# Tuning an antibody against an XRE-family helix-turn-helix domain

A phenylalanine, set beside a histidine near the end of a helix, was the landmark of this site. The target was the XRE-family HTH domain of a DNA-binding transcriptional regulator from Chitinophagaceae, and the binder was an antibody Fv. Every structure and outcome here was computed, and none was measured experimentally.

Target sequence: MTIMESSRYIVELINFGNNVRTKRTALGMTQDDLSFHTNIERSEISRIENGKRNIEFETIVRLAEALGTSTSELFLPEKDENSLI

Starting antibody: VH: DVQLQESGPSLVKPSQTLSLTCSVTGDSVTSQYWSWIRKFPGNRLEYMGYVTTDGSARYNPSLKSRISITRDTSKNQYYLDLNSVTTEDTATYYCANYMLAYWGQGTLVTVSA VL: DIVLTQSPATLSVTPGNSVSLSCRASQSVNRALHWYQQKSHESPRLLIKYVSRLESGIPSRFSGSGSGTDFTLSINSVETEDFGMYFCQQNFALPFTFGGGTKLEIK

Folding the sequences together gives this model.
């Protein structure tokens, strides 16, 4: 099962986590704020943001709602000066 | 330490546009979402809307046809424009961050003929 | 819109006594309920976020409790500096809304 560890899956986990972190910080929310808003443990919020957690679809929806965005926005390529995807 | 300061006219005539500025120091106007709130006589607070990190805005539906929130990243400011004001728009206007943890001092705007 | 109803409208208290202020939501706001203090000629000050999380620099005599639709701000041993207006606010759903306020005044 190494294909998931060296594949698109890891890239997508990291991208999703970065989008959550970017959106949360743009709202001025701490990880504790997001944890309390979503009922997700703060340690899990941290793991999700660092791309270290396979998460269920329900959790993705709860994060999108708490962050005032759509699920699709959380999967967009992370924006920076070198991000052209 | 983030600081917010409102500026603009204190008196506006009915049917005109109320225009206010919020100057942000200690943070970039592009780094988070920023809000406008107003407090009517009688202590009623109303959330008016916000501008996002990419410059888009969302508005309270009660105001959406009359309200515009914009920003100028080079001046580190964001703005409130409220069109077609009436005396019922007389209030103290506050700028604040999205989470409403940092507030400006507030500016009283009176709408009067 | 989610309506937040605060009661009582005015609460008179002798310094040193304890009080509780009520906020009731027209529908569940989960834990997205926050408390503000506003004194005359000042901006609102965040006291408590997410029902019970005390903001940095706020005295421990302030506490919050509740869930769903019924929320309480408690002030243990009121001090003279605590007099002013208190508002609850929800950020569960847009538009965000505030309660009508409770005025805390000296008896």

Binder residues are labelled HC (heavy chain) or LC (light chain), and unlabelled residues belong to the target. Numbering runs sequentially along each chain rather than by an antibody scheme.

At the start, the heavy chain lay against the target's Lys23 and Ala26 to Met29, while the light chain met Asp32, Asp33, Phe36, His37 and Asn39. Each variant was made from the best design so far and compared with it.

## 1. LC Asn30Tyr and LC Asn91Asp

Versus the starting design, LC Asn30Tyr with LC Asn91Asp was predicted to bind far worse. LC Asn30, in CDR-L1, had made no lasting contact, and LC Asn91, in CDR-L3, had only grazed the target's His37. The variant could not be placed reliably. Added bulk or a new negative charge may have been responsible, but the swaps could not be separated.

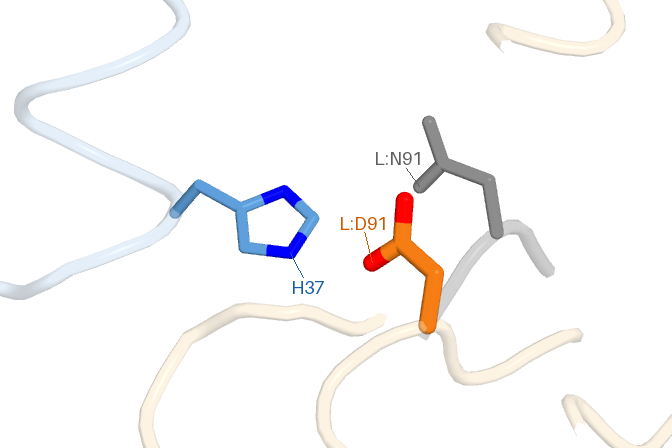
LC Asn91Asp beside the target's His37, with the old side chain gray, the new one orange and target residues blue. In every panel, a dashed line is a polar contact in that particular model; only those that persist from model to model count as bonds in the text.

## 2. HC Gln32Tyr

Predicted binding after HC Gln32Tyr was better than that of the starting design. In CDR-H1, the glutamine had rested on the target's Ala26, whereas the tyrosine covered Thr25 as well. A broad ring probably suited these small helical side chains better than a flexible amide did. This variant became the best design so far.

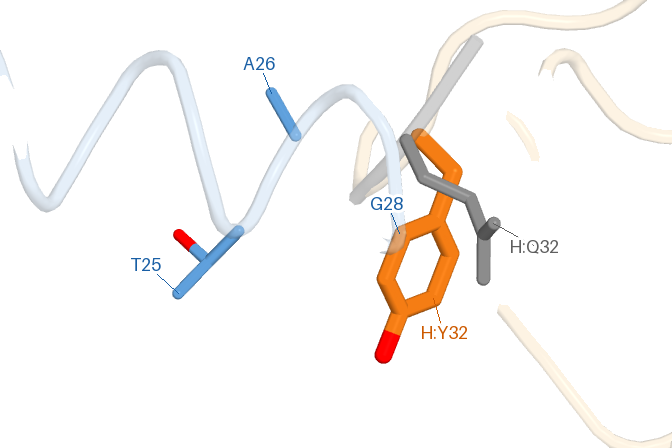
HC Gln32Tyr with the target's Thr25, Ala26 and Gly28.

## 3. LC Asn91Leu

All told, the LC Asn91Leu variant was expected to bind more weakly. The leucine gave up the asparagine's faint contact with His37, and its neighbours readjusted. LC Tyr50 reached Met29 but lost its hydrogen bond to His37, LC Ala32 settled against His37, and LC Arg31 traded packing against Phe36 for a hydrogen bond to its backbone. The gains apparently did not cover the losses.

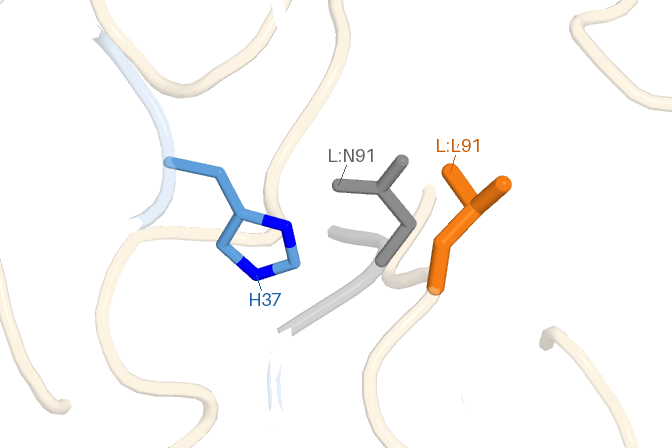
LC Asn91Leu beside the target's His37.

## 4. LC Tyr50Met

Computed affinity following LC Tyr50Met turned out far lower. This CDR-L2 tyrosine had lain against the target's Asp33, Phe36 and His37 and hydrogen-bonded to the histidine. Methionine offers neither a flat ring nor a hydroxyl, which may explain why no dependable complex emerged.

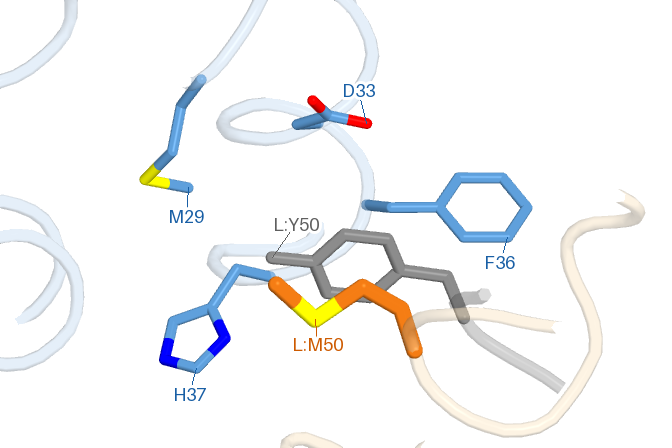
LC Tyr50Met among the target's Met29, Asp33, Phe36 and His37.

## 5. HC Thr52Ser and LC Ala32Leu

Against the best design so far, HC Thr52Ser with LC Ala32Leu was modelled as binding worse. HC position 52, in CDR-H2, made no steady contact with either side chain. In CDR-L1, the leucine pressed against His37, which the alanine had only brushed, but HC Tyr33 lost its hydrogen bond to the target's Lys23. A fuller local contact did not ensure a better interface, though neither swap could be singled out.

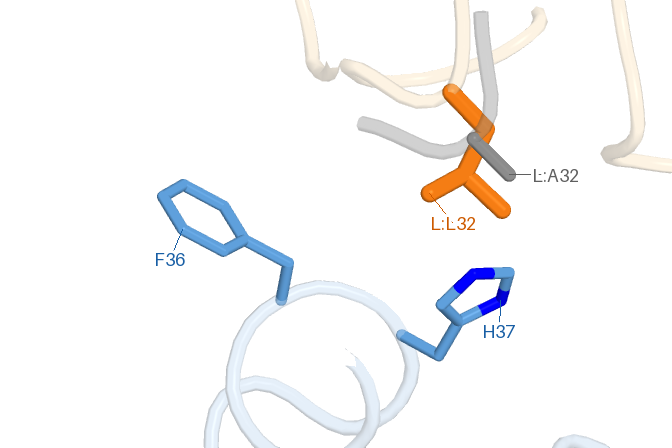
LC Ala32Leu near the target's Phe36 and His37.

## 6. LC Tyr50Ile

Predicted binding after LC Tyr50Ile was far worse than that of the best design so far. The tyrosine's contacts with Asp33, Phe36 and His37 gave way to an uncertain placement. Isoleucine is hydrophobic but short and branched, so it probably could not span that surface, and its side chain cannot form hydrogen bonds.

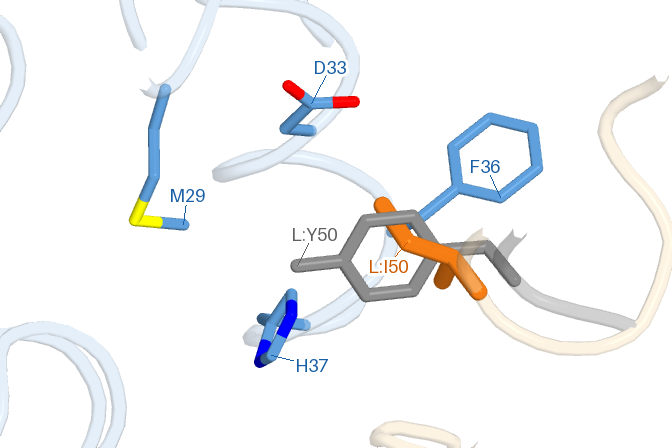
LC Tyr50Ile with the target's Met29, Asp33, Phe36 and His37.

## 7. HC Met99Arg

Overall, the HC Met99Arg variant was expected to bind much more weakly. The CDR-H3 methionine had nestled against the target's Gly28 and Met29, and with arginine no convincing arrangement was found. Burying a charge against this largely nonpolar patch was a plausible cost.

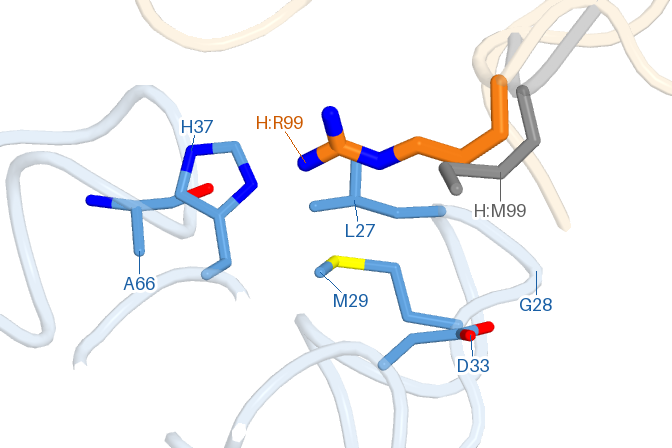
HC Met99Arg laid onto the earlier design's pose, with the target's Leu27, Gly28, Met29, Asp33, His37 and Ala66.

## 8. LC Tyr50Ser

Modelled affinity following LC Tyr50Ser came out far lower, and the complex was poorly defined. Serine kept a hydroxyl but held it close to the backbone, presumably too far from His37. It also had no ring to cover Asp33 and Phe36.

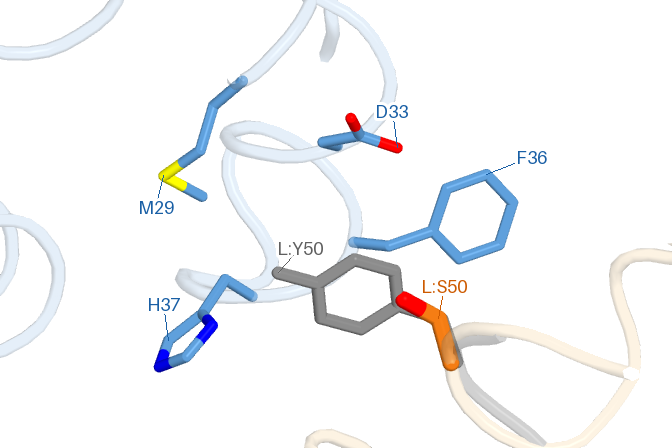
LC Tyr50Ser laid onto the earlier design's pose, with the target's Met29, Asp33, Phe36 and His37.

## 9. HC Tyr32Phe and LC Tyr50Trp

Versus the best design so far, HC Tyr32Phe with LC Tyr50Trp was predicted to bind far worse. One swap removed the hydroxyl from the ring over Thr25 and Ala26, and the other enlarged the ring against Asp33, Phe36 and His37. No trustworthy placement resulted. The history of LC position 50 made tryptophan the likelier cause, but this was not isolated.

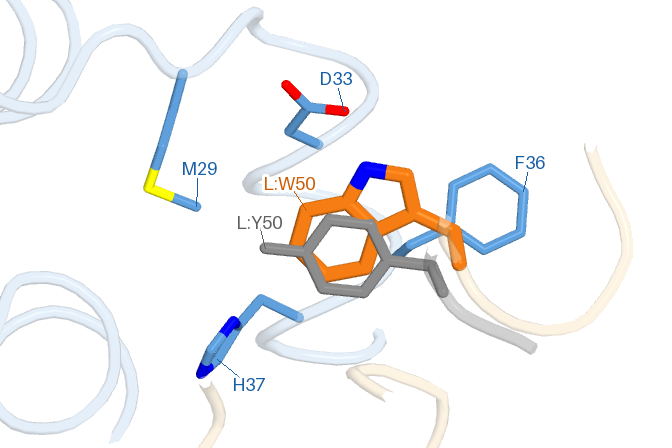
LC Tyr50Trp laid onto the earlier design's pose, with the target's Met29, Asp33, Phe36 and His37.

## 10. HC Tyr33Gln and LC Arg53Met

Computed binding after HC Tyr33Gln and LC Arg53Met was far worse than that of the best design so far. HC Tyr33, in CDR-H1, had hydrogen-bonded to Lys23, covered Ala26 and Leu27, and paired its backbone with that of Ala26. LC Arg53, in CDR-L2, had leaned on Phe36 and formed a salt bridge with the target's Asp32, which neutral methionine cannot make. With both chains altered, the binder found no settled position, and either swap could have mattered.

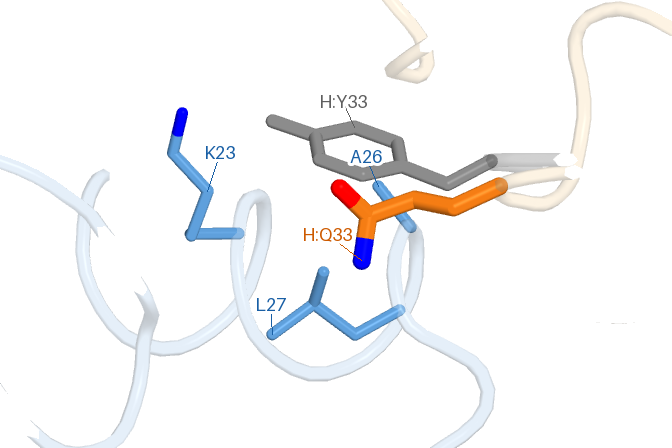
HC Tyr33Gln laid onto the earlier design's pose, with the target's Lys23, Ala26 and Leu27.

## 11. LC Arg31Thr

All told, the LC Arg31Thr variant was expected to bind about as well. The CDR-L1 arginine had lain against Phe36 and hydrogen-bonded to Asn39, whereas the threonine hydrogen-bonded to the backbone of Phe36. The exchange seemed even, suggesting that positive charge was dispensable here. The best design so far kept its arginine.

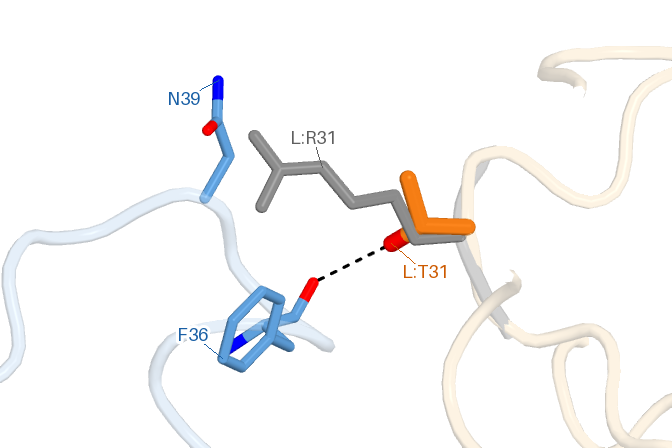
LC Arg31Thr near the target's Phe36 and Asn39.

## 12. LC Arg31His and LC Asn91Gln

Predicted affinity following LC Arg31His and LC Asn91Gln turned out far lower. The histidine only skimmed Phe36 and Asn39, losing the arginine's hydrogen bond without the replacement that threonine had found. The glutamine, like the asparagine before it, just grazed His37. These modest changes did not fully explain so large a drop.

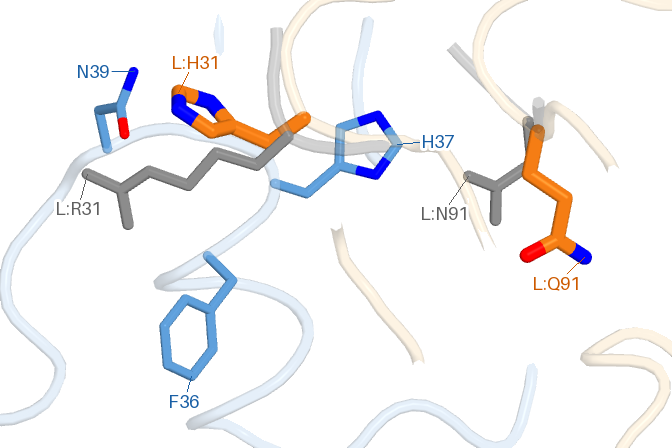
LC Arg31His and LC Asn91Gln with the target's Phe36, His37 and Asn39.

## 13. HC Ser31Ala

Against the best design so far, HC Ser31Ala was modelled as binding about equally well. The CDR-H1 serine had brushed Ala26, and the alanine brushed Thr25 and Ala26. At this edge of the interface, the hydroxyl apparently contributed little. The swap was not carried forward.

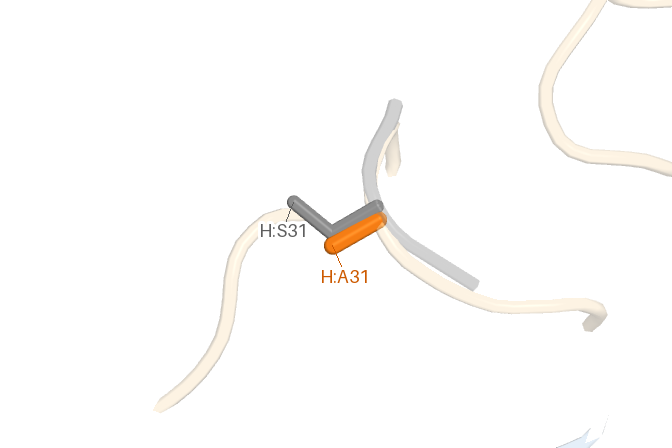
HC Ser31Ala, with no target residue near enough to be drawn.

## 14. HC Tyr98Phe

Predicted binding after HC Tyr98Phe was worse than that of the best design so far. Both rings rested on the target's Leu27 from CDR-H3, but HC Tyr33 lost its hydrogen bond to Lys23. The missing hydroxyl may have helped position neighbouring side chains, although the contacts at HC position 98 itself did not explain the decline.

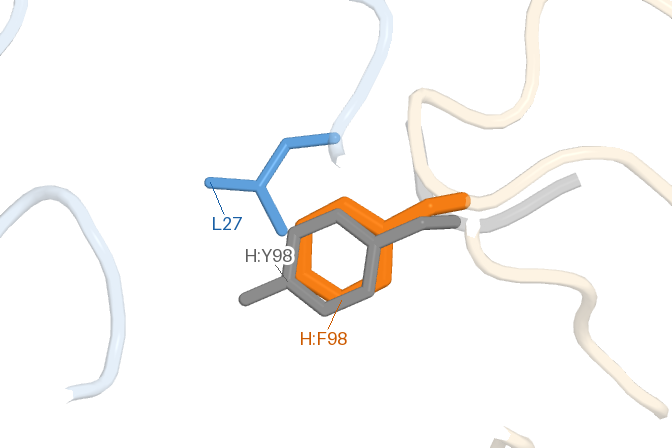
HC Tyr98Phe against the target's Leu27.

## 15. HC Ser31Arg and HC Tyr33Pro

Overall, the variant with HC Ser31Arg and HC Tyr33Pro was expected to bind more strongly. The arginine only grazed Ala26, as the serine had. The proline gave up the tyrosine's hydrogen bonds to Lys23 and Ala26 and sat against Leu27 and Gly68, and the whole binder shifted.

HC Tyr32 moved from Thr25 to Leu27 while keeping Ala26. In CDR-H2, HC Tyr50 and HC Thr52 reached Gly68, and HC Thr53 now hydrogen-bonded to Lys23, Thr69 and Glu73. LC Lys49 lost its salt bridge with Asp33, and LC Arg53 left Phe36.

The compact proline may have let CDR-H2 approach the target's Gly68 loop, but neither swap was tested alone. Both were carried forward in the new best design so far.

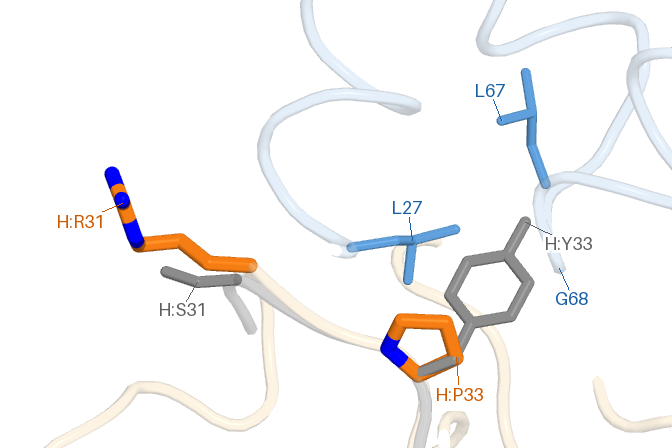
HC Tyr33Pro and HC Ser31Arg, with the old binder laid onto the new pose, near the target's Leu27, Leu67 and Gly68.

## 16. HC Thr53Val and LC Tyr50Ser

Computed affinity following HC Thr53Val and LC Tyr50Ser came out far lower, with no reliable placement. Valine resembles threonine in shape but lacks a hydroxyl for Lys23, Thr69 and Glu73. Serine again removed the ring from Asp33, Phe36 and His37. Because that swap alone had been damaging earlier, the cost of valine remained unknown.

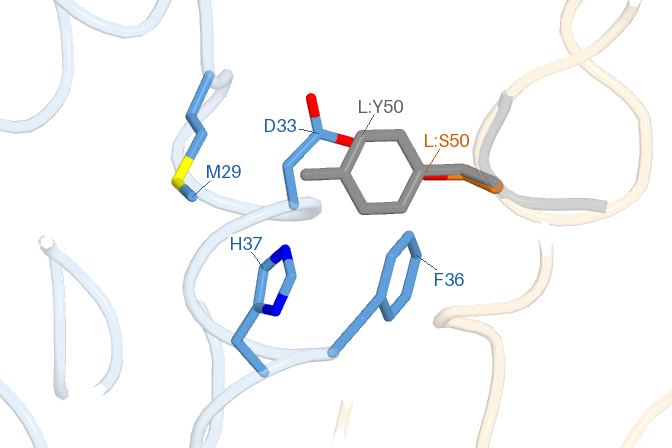
LC Tyr50Ser laid onto the earlier design's pose, beside the target's Met29, Asp33, Phe36 and His37.

## 17. HC Tyr32Trp and LC Ala32His

Versus the best design so far, HC Tyr32Trp with LC Ala32His was predicted to bind far worse. HC Tyr32 had rested on Ala26 and Leu27, while LC Ala32 had lightly touched Phe36 and His37. Both replacements were larger, and crowding at either position could explain why the complex became uncertain.

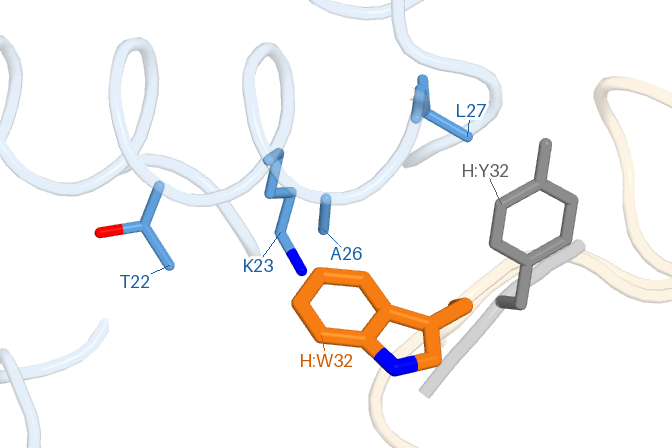
HC Tyr32Trp with the target's Thr22, Lys23, Ala26 and Leu27.

## 18. LC Tyr50Gly

Modelled binding after LC Tyr50Gly was far worse than that of the best design so far. Glycine kept no steady contact where the tyrosine had engaged Asp33, Phe36 and His37. LC Ala32 moved against His37, but a methyl group was probably a poor substitute for a hydrogen-bonding ring.

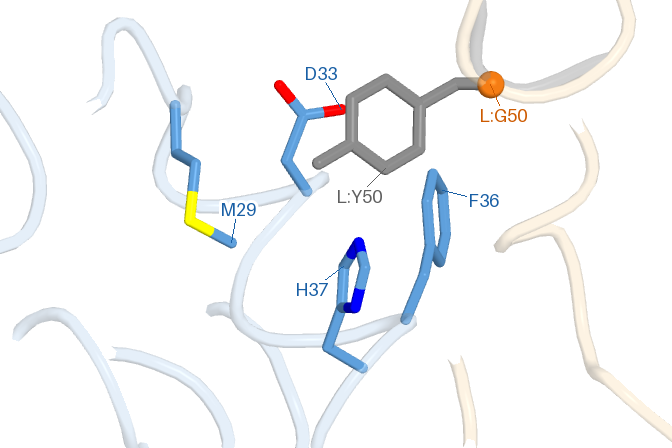
LC Tyr50Gly with the target's Met29, Asp33, Phe36 and His37.

## The overall best design

Variant 15 was the overall best, carrying HC Ser31Arg, HC Gln32Tyr and HC Tyr33Pro. It was predicted to bind far better than the starting antibody, with a confidently modelled interface.

Final antibody: VH: DVQLQESGPSLVKPSQTLSLTCSVTGDSVTRYPWSWIRKFPGNRLEYMGYVTTDGSARYNPSLKSRISITRDTSKNQYYLDLNSVTTEDTATYYCANYMLAYWGQGTLVTVSA VL: DIVLTQSPATLSVTPGNSVSLSCRASQSVNRALHWYQQKSHESPRLLIKYVSRLESGIPSRFSGSGSGTDFTLSINSVETEDFGMYFCQQNFALPFTFGGGTKLEIK

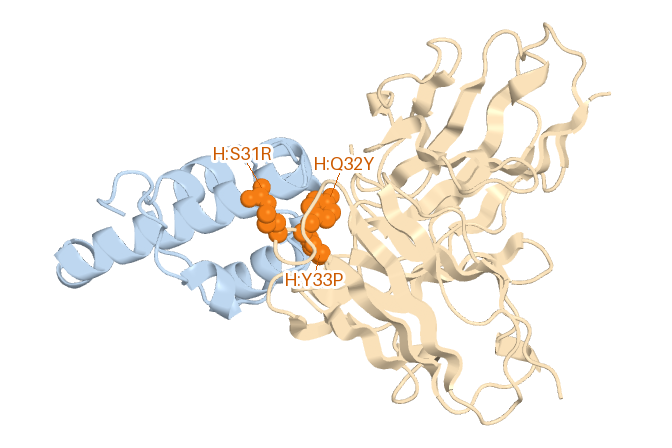
The whole final complex, with the target pale blue, the binder pale orange and side chains that differ from the start as orange spheres.

## What this target wants from a binder

The predictions most clearly favored tyrosine at LC position 50, with its ring against Asp33, Phe36 and His37 and a hydrogen bond to the histidine. Around it, LC Asn30 and LC Arg31 met Phe36, LC Asn91 and LC Phe92 met His37, and LC Arg53 formed a salt bridge with Asp33.

Around the target's Ala26, Leu27 and Met29, they favored uncharged packing from HC Tyr32, HC Pro33, HC Tyr98 and HC Met99, although proline was tested only alongside HC Arg31. HC Tyr98 also hydrogen-bonded to the backbone of Glu65. Nearby, small polar side chains appeared to fit: HC Thr53 bonded to Lys23, Thr69 and Glu73, and HC Asp54 to Ser70, despite lying near the like-charged Glu73.

Alanine at HC position 31 and threonine at LC position 31 were tolerated before the binder shifted. The predictions argued against replacing LC Tyr50, putting arginine at HC position 99, removing the hydroxyl of HC Tyr98 or placing leucine at LC position 91. Larger side chains at LC position 32 also fared poorly, though they were tried only in combination.